A protein surface that mixes greasy side chains with charged ones poses a double problem: a binder must cover the nonpolar parts while giving any polar group it buries a partner in place of water. The target here, a yjgF family translation initiation inhibitor from Erysipelotrichaceae, offered such a surface across its helices and a neighbouring loop.

The target sequence, possibly one domain of the protein: MNTLLKTGDRQPGMSCVSSIVQLGDFFYFSGQLGKGHTFHDQAVMACYNVRDCLHEFNLRFDHVLKFTVYLTDISMQNQFLDVFSNFVEAPYPAATFVEVVALDQDSMVCIEGMGVNTLRHERSMNEAYCEDCDN

The starting design, a 67-residue minibinder: GMMDDLLEYLRNNLEDLDEAEFARNEGRFAEAAEEAEEAGDYERADELKEEFAEVEAKYLEIQARKR

A model of the two together, with the target as the first chain:
């Protein structure tokens, strides 16, 4: 398995965790936190850190099929969704929101997820469409 | 939207960013400005550059005080 597993950079602050991994076309990214003084600031930066993880494999938010969002206060779900709405468009991904007792670094929010890397298929479809108009 | 949220983040957290963290945010603004230019929205691109320049000037001032 180790030689087939593709990995991004090491997760910041962790010695043995990758920020994102891919086996075949399936990818998974580690829980992303966001530095900030307020919940809103943490949510904003956590979403940007997810984007940075995805960008290591040239992926977009719309490649993510499922998000799992951990909150230390579940009543903040709508405030998180307000921020999240700037990063996603329809068709929307699946999501689960979970209240937890604590997160690393005294964080209020953590985002993990998984999806399918379709970039090679997308490129092939674009090239075939342009050159194979008879089909 | 997204850039308004990022600008607010920077204004609230500038004292706590190290140079690498600040550079990542510089990159995010540069990318947004480039996207605006590619879309032909040059007024928006200039606005983003001006907003970041103000933040950068303050960041450099803060870093100078820490020395």
């Amino acid at each position: 398995m180790n030689t087939l597993l593709k990995t991004g950079d090491r997760q910041p602050g962790m010695s043995c965790v990758s920020s994102i991994v891919q086996l075949g076309d399936f990818f998974y990214f580690s829980g992303q936190l966001g530095k900030g003084h307020t919940f809103h600031d943490q949510a904003v930066m956590a979403c940007y850190n997810v984007r940075d993880c995805l960008h290591e494999f040239n992926l977009r938010f719309d490649h993510v099929l499922k998000f799992t969002v951990y909150l230390t206060d579940i009543s903040m779900q709508n405030q998180f969704l307000d921020v999240f709405s700037n990063f996603v468009e329809a068709p929307y991904p699946a999501a689960t929101f979970v209240e937890v007792v604590a997160l690393d670094q005294d964080s209020m929010v953590c985002i993990e997820g998984m999806g399918v890397n379709t970039l090679r298929h997308e490129r092939s479809m674009n090239e075939a469409y342009c050159e194979d108009c008879d089909n | 939207g997204m850039m308004d949220d990022l600008l607010e983040y920077l204004r609230n957290n500038l004292e706590d960013l190290d140079e690498a963290e600040f550079a990542r945010n510089e990159g995010r603004f540069a990318e947004a400005a480039e996207e605006a230019e590619e879309a032909g929205d040059y007024e928006r691109a200039d606005e983003l550059k001006e907003e970041f320049a103000e933040v950068e000037a303050k960041y450099l001032e803060i870093q100078a005080r820490k020395r």

Every structure and every effect on binding described here was predicted by computation, and none was measured. The binder's first helix lay against target V44, M45 and Y48 and reached the target loop from K35 to H37. Its second helix met the target's charged K35, R51 and D52. Each new design was made from the best design so far.

The first swap was R28Y, in the binder's second helix. The arginine had rested on target Y48 and formed a salt bridge with D52, but it also sat near the positive charge of target R51. The design was predicted to bind more tightly, and the swap was kept. The tyrosine lay against target Y48 and D52 and hydrogen-bonded to D52, so it probably relieved the repulsion while keeping both partners.

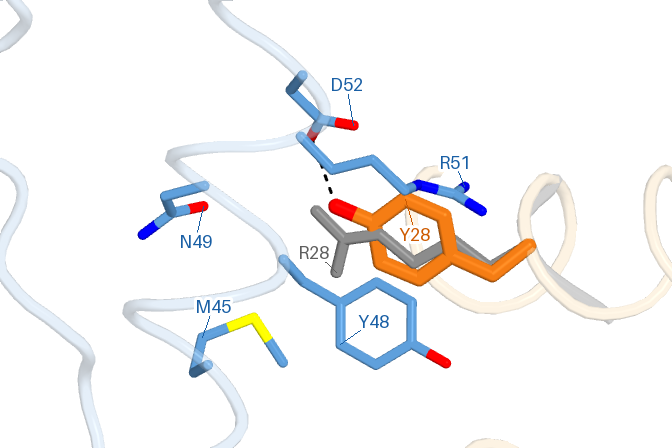
R28Y, with the old side chain in gray, the new one in orange, and target residues including Y48, R51 and D52 in blue. The close-ups each come from a single predicted structure, whose polar contacts are dashed; the text counts only contacts that most of the models share.

Y9Q replaced a first-helix tyrosine that lay over target D41 and M45. This design was predicted to bind far more weakly and was dropped. It had no reliable placement on the target, so its contacts could not be read. Plausibly, a flexible, polar glutamine could not stand in for the broad face of a ring.

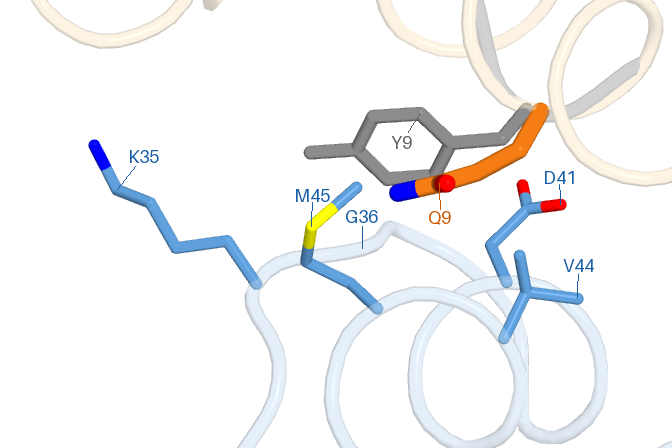
Y9Q, laid onto the earlier design's pose, near target D41, V44 and M45.

Y9F altered the same tyrosine over target D41 and M45 by removing its hydroxyl. The swap was expected to help and was carried forward. Phenylalanine covered the same residues, which suggested that the ring was the useful part, and that the hydroxyl may have cost more to take out of water than it gave back.

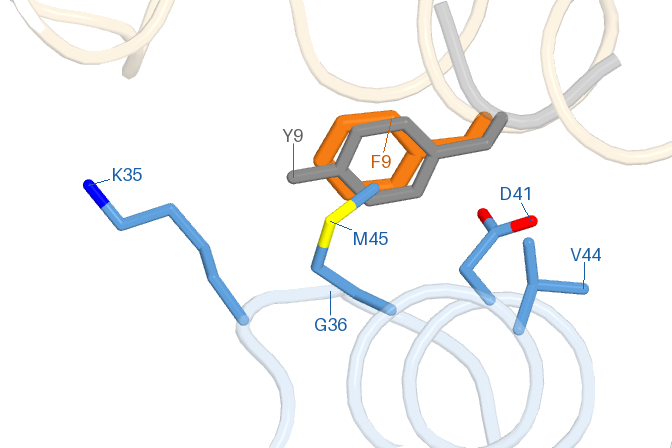
Y9F beside target K35, D41 and M45.

The next design paired F9L with E21Y, replacing the ring on target D41 and M45 and a second-helix glutamate that formed a salt bridge with target K35. Predicted binding was much weaker, with no dependable bound arrangement, and neither swap was kept. Losing the ring, the charge pair or both could have been responsible.

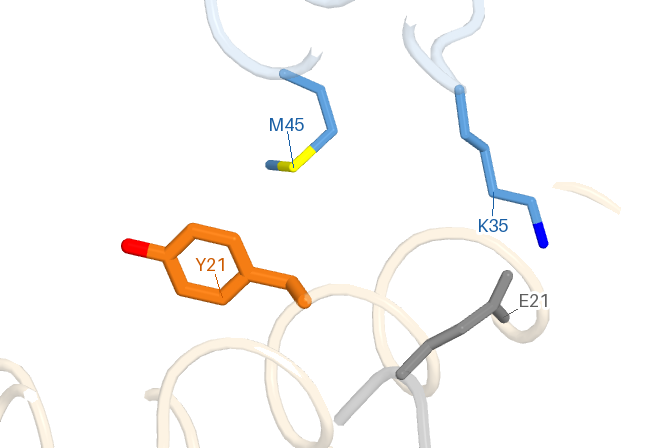
E21Y, laid onto the earlier design's pose, with target K35 and M45.

D5M and F9H came together in the first helix. Binder D5 had hydrogen-bonded to target H40 and N86 and touched H40 and V44, while binder F9 covered target D41 and M45. The pair was expected to hurt badly and was discarded. How this design would sit was uncertain. Methionine lacks aspartate's hydrogen-bonding oxygens and histidine is more polar than phenylalanine, but the two effects could not be separated.

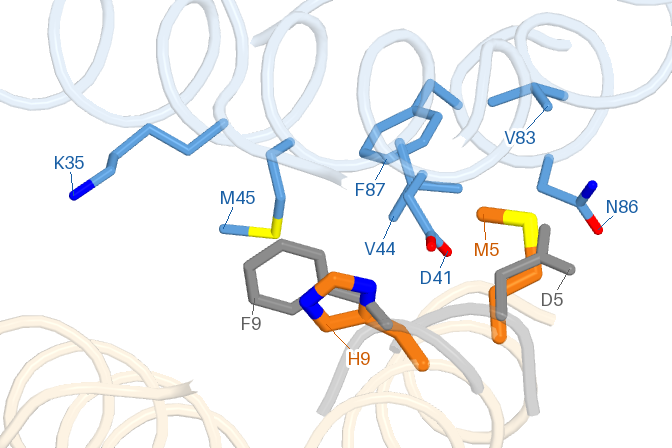
D5M and F9H among target D41, V44, M45 and N86.

L6F enlarged a first-helix leucine that leaned on target Y48. The design was predicted to bind far more weakly, so leucine stayed. No convincing complex emerged, perhaps because the rigid ring needed more room than the space beside target Y48 allowed.

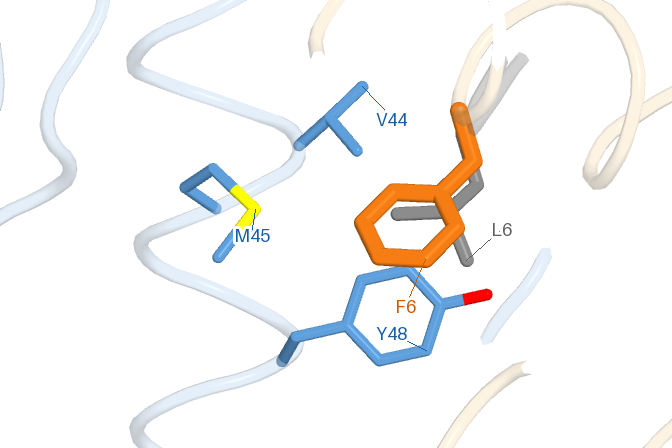
L6F with target V44, M45 and Y48.

N13G removed a first-helix side chain that touched target H37 and hydrogen-bonded to both the H37 backbone and target D41. A large loss of binding was predicted, and the swap was rejected. Glycine only grazed target H37. The lost hydrogen bonds were a likely cause, and glycine's flexibility may also have loosened the helix.

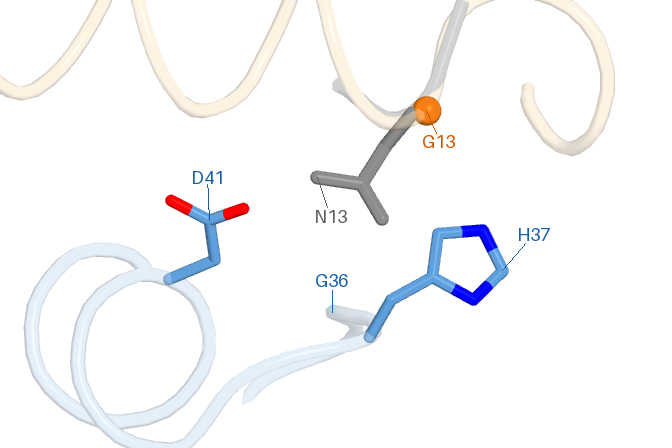
N13G next to target G36, H37 and D41.

Y28M replaced the binder tyrosine that lay against target Y48 and hydrogen-bonded to D52. It was expected to hurt greatly, and tyrosine was retained. Methionine still reached target Y48 but not D52, and the salt bridge from binder E31 to target R51 disappeared. Simply being uncharged therefore seemed insufficient at this position, where engaging target D52 probably mattered too.

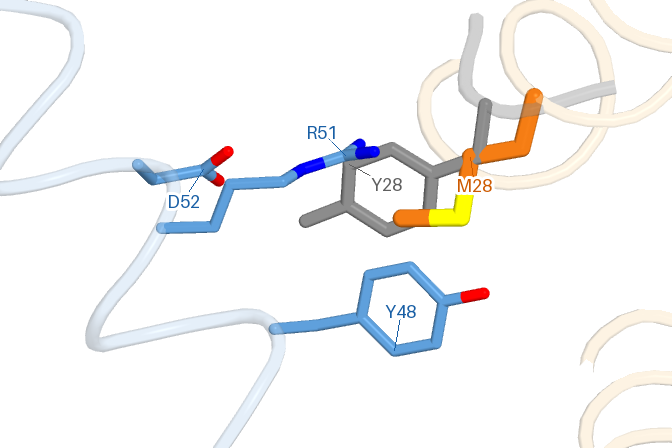
Y28M facing target Y48, R51 and D52.

In the binder loop between the first two helices, L17M changed a leucine that only brushed target K35. This design was predicted to bind more weakly and was set aside. Methionine made no lasting target contact, and the backbone of binder D16 lost its hydrogen bond to target K35. The leucine may have helped hold the loop in shape.

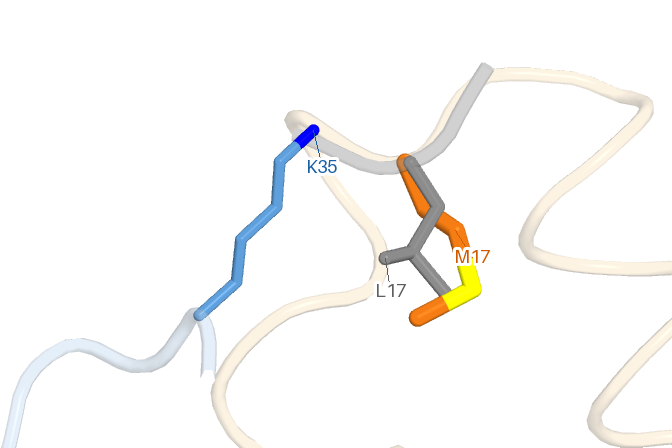
L17M near target K35.

F29Y added a hydroxyl to a second-helix residue with no stable contact to the target. Tighter binding was predicted, and this became the best design so far. The tyrosine also stayed clear of the target, so the contacts did not explain the gain.

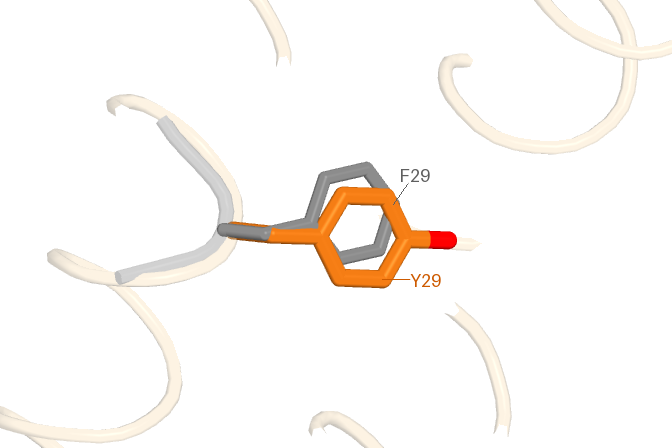
F29Y, with no target residue close enough to be drawn.

N13Y and D16E were then made together. Binder N13 had hydrogen-bonded to target H37 and D41, while binder D16 bonded to target H37 and, through its own backbone, to K35. The design was predicted to bind much more weakly and went no further. It lacked a trustworthy position on the target. Either larger side chain might have upset the closely spaced hydrogen bonds along the target loop.

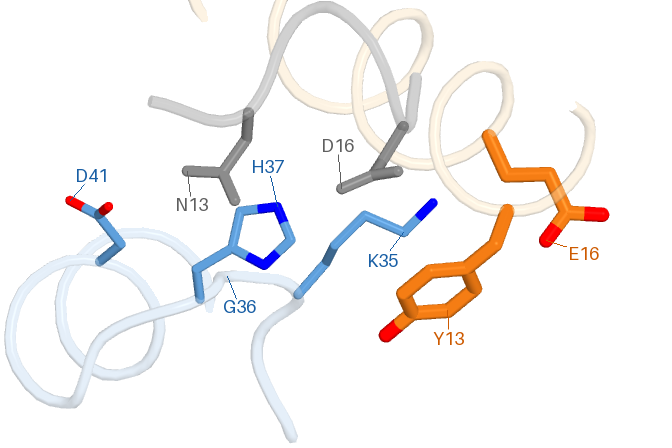
N13Y and D16E, laid onto the earlier design's pose, with target K35, H37 and D41.

Another design combined M2P with Y28R. Binder M2, at the start of the first helix, had nestled against target Y48, N86 and F87, and binder Y28 against target Y48 and D52. Together the swaps were expected to hurt severely, and both were dropped. Proline touched target N86 and made a backbone hydrogen bond to Y48 but no longer reached F87. Arginine regained its salt bridge to target D52 and bonded to N49, yet again sat near R51. Reduced packing and renewed repulsion could each have contributed.

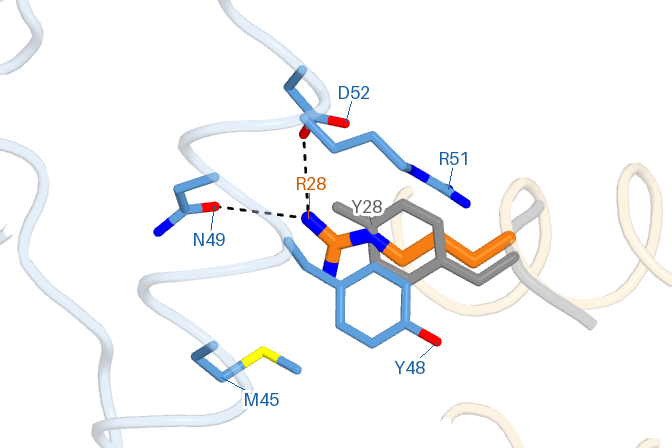
Y28R among target Y48, N49, R51 and D52.

N13H put a ring in place of the binder asparagine that linked the target's H37 backbone to D41. Binding was predicted to be far weaker, so asparagine remained. Histidine touched target G36, H37 and D41 and kept the backbone bond, but made no hydrogen bond to D41. The added packing apparently could not make up for that bond.

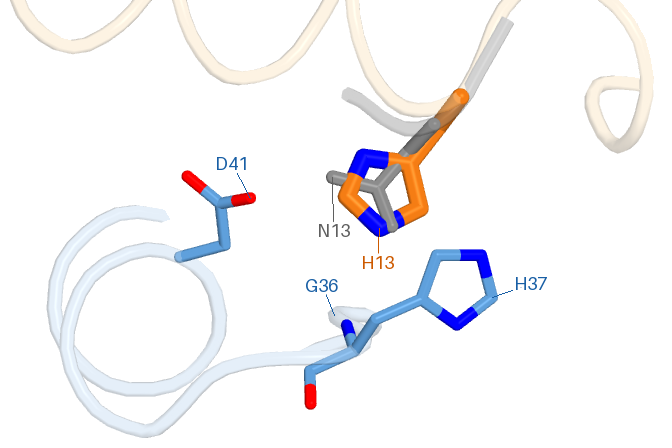
N13H beside target G36, H37 and D41.

G1S and E37Q changed the binder's first residue, which just skimmed target N86, and a second-helix glutamate without a persistent target contact. The design was predicted to bind more tightly, and both swaps were carried forward. Serine still only skimmed target N86 and glutamine gained no partner, so the contacts neither explained the result nor singled out either swap.

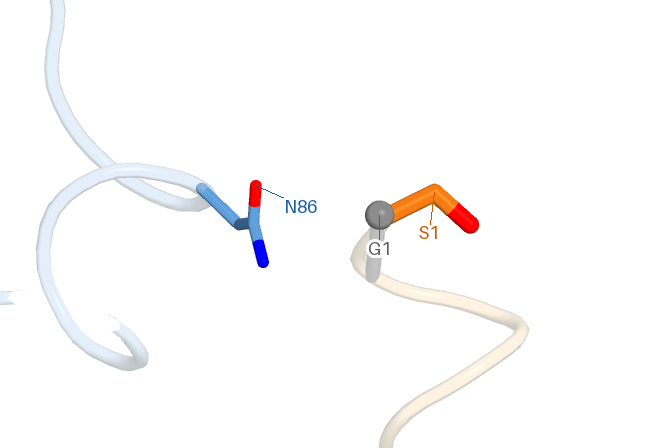
G1S near target N86.

On this updated background, N13H was tried again, replacing an asparagine that touched target G36 and H37 and bonded to the H37 backbone and D41. It was again expected to hurt greatly and was not kept. As before, histidine held the target backbone but lacked the hydrogen bond to D41, consistent with the earlier reading.

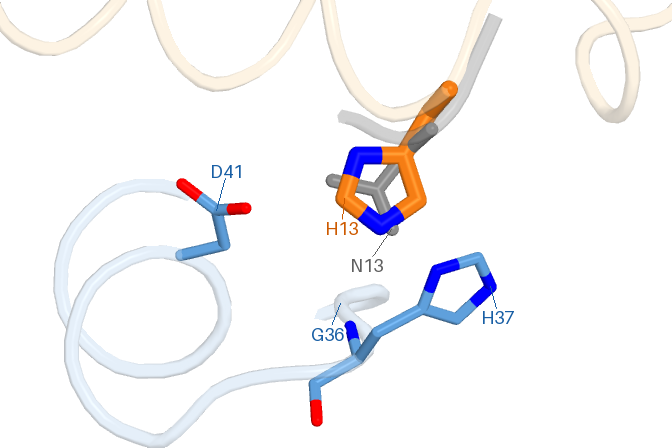
N13H with target G36, H37 and D41.

M2Q placed a polar side chain of similar length where the binder's methionine met target Y48, N86 and F87. Predicted binding was essentially unchanged, and methionine stayed. Glutamine lay against both target rings and hydrogen-bonded to Y48 and the N86 backbone, which may have offset its less greasy surface.

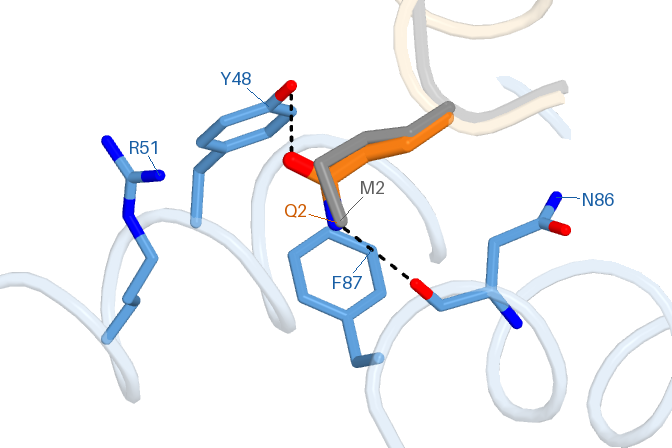
M2Q among target Y48, N86 and F87.

N12L exchanged a first-helix asparagine that touched and hydrogen-bonded to target D41 for a nonpolar residue of similar size. The design was predicted to bind far more weakly and was rejected. Leucine made only glancing contact with target H37 and D41, suggesting that the aspartate needed a polar partner at this position as well.

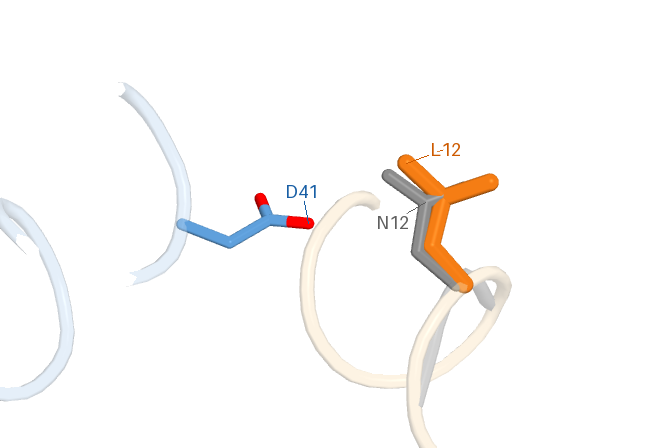
N12L next to target D41.

N25M lengthened a second-helix residue that scarcely reached target M45. The swap was expected to hurt and was left out. Methionine found no stable contact. Meanwhile binder M2 gained contacts with target H40, V44 and V83, and binder D5 lost its packing against target H40 and V44 and its bond to N86. A shift in how the first helix sat may have caused the loss.

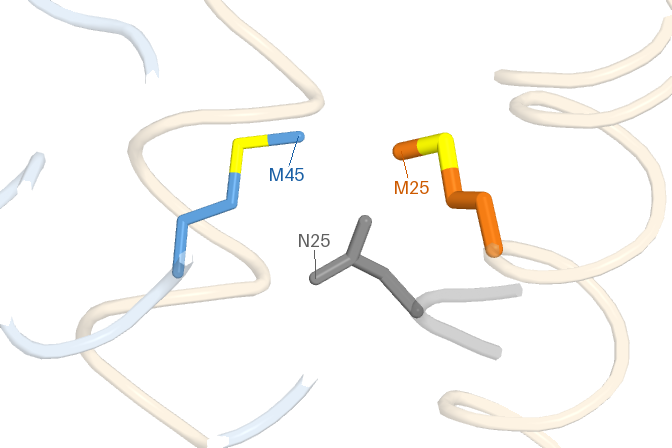
N25M near target M45.

N13L substituted leucine for the binder asparagine that lay along target G36 and H37 and bonded to the H37 backbone and D41. Much weaker binding was predicted, and the swap was discarded. No reliable complex was obtained, plausibly because leucine's side chain could make neither hydrogen bond.

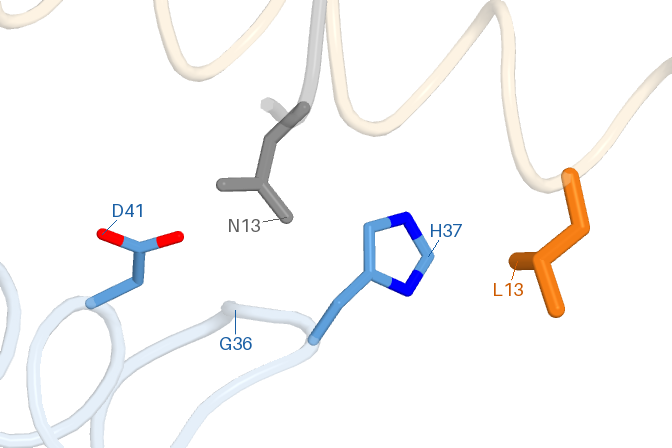
N13L, laid onto the earlier design's pose, with target G36, H37 and D41.

The best design overall carried G1S, Y9F, R28Y, F29Y and E37Q. It was predicted to bind far more tightly than the start, and its interface was modelled with confidence.

Its sequence: SMMDDLLEFLRNNLEDLDEAEFARNEGYYAEAAEEAQEAGDYERADELKEEFAEVEAKYLEIQARKR

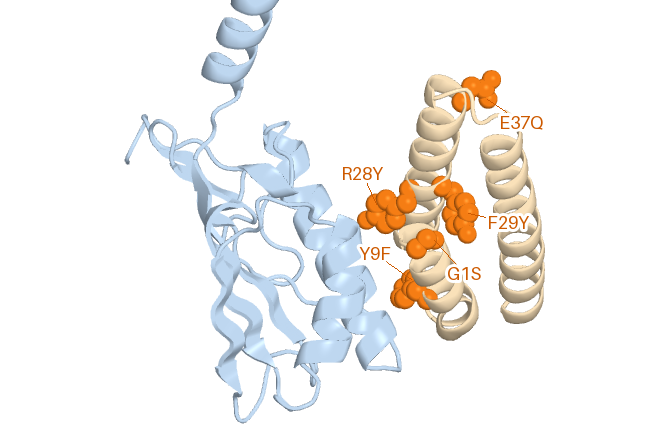
The whole final complex, with the target in pale blue, the binder in pale orange and the side chains that differ from the start as orange spheres.

Against this target, the predictions favored two aromatic rings on the binder: phenylalanine at position 9, over target D41 and M45, and tyrosine at position 28, against target Y48 and hydrogen-bonded to D52. They also favored asparagines at binder positions 12 and 13 to satisfy target D41, with the latter holding the H37 backbone too. Beside target Y48, binder position 6 preferred leucine to phenylalanine, while position 2 accepted methionine or glutamine.

Around this core, binder D5 and D16 supplied hydrogen bonds, and binder E21, R24 and E31 paired with target K35, D52 and R51 respectively, though none was swapped alone. The predictions argued against trading the ring at position 9 for a polar chain, putting positive charge at position 28 near target R51, and giving up hydrogen bonds to target D41 or D52. They also called for care at the margins, where methionine at binder position 17 or 25 was expected to hurt even though the original residues hardly met the target.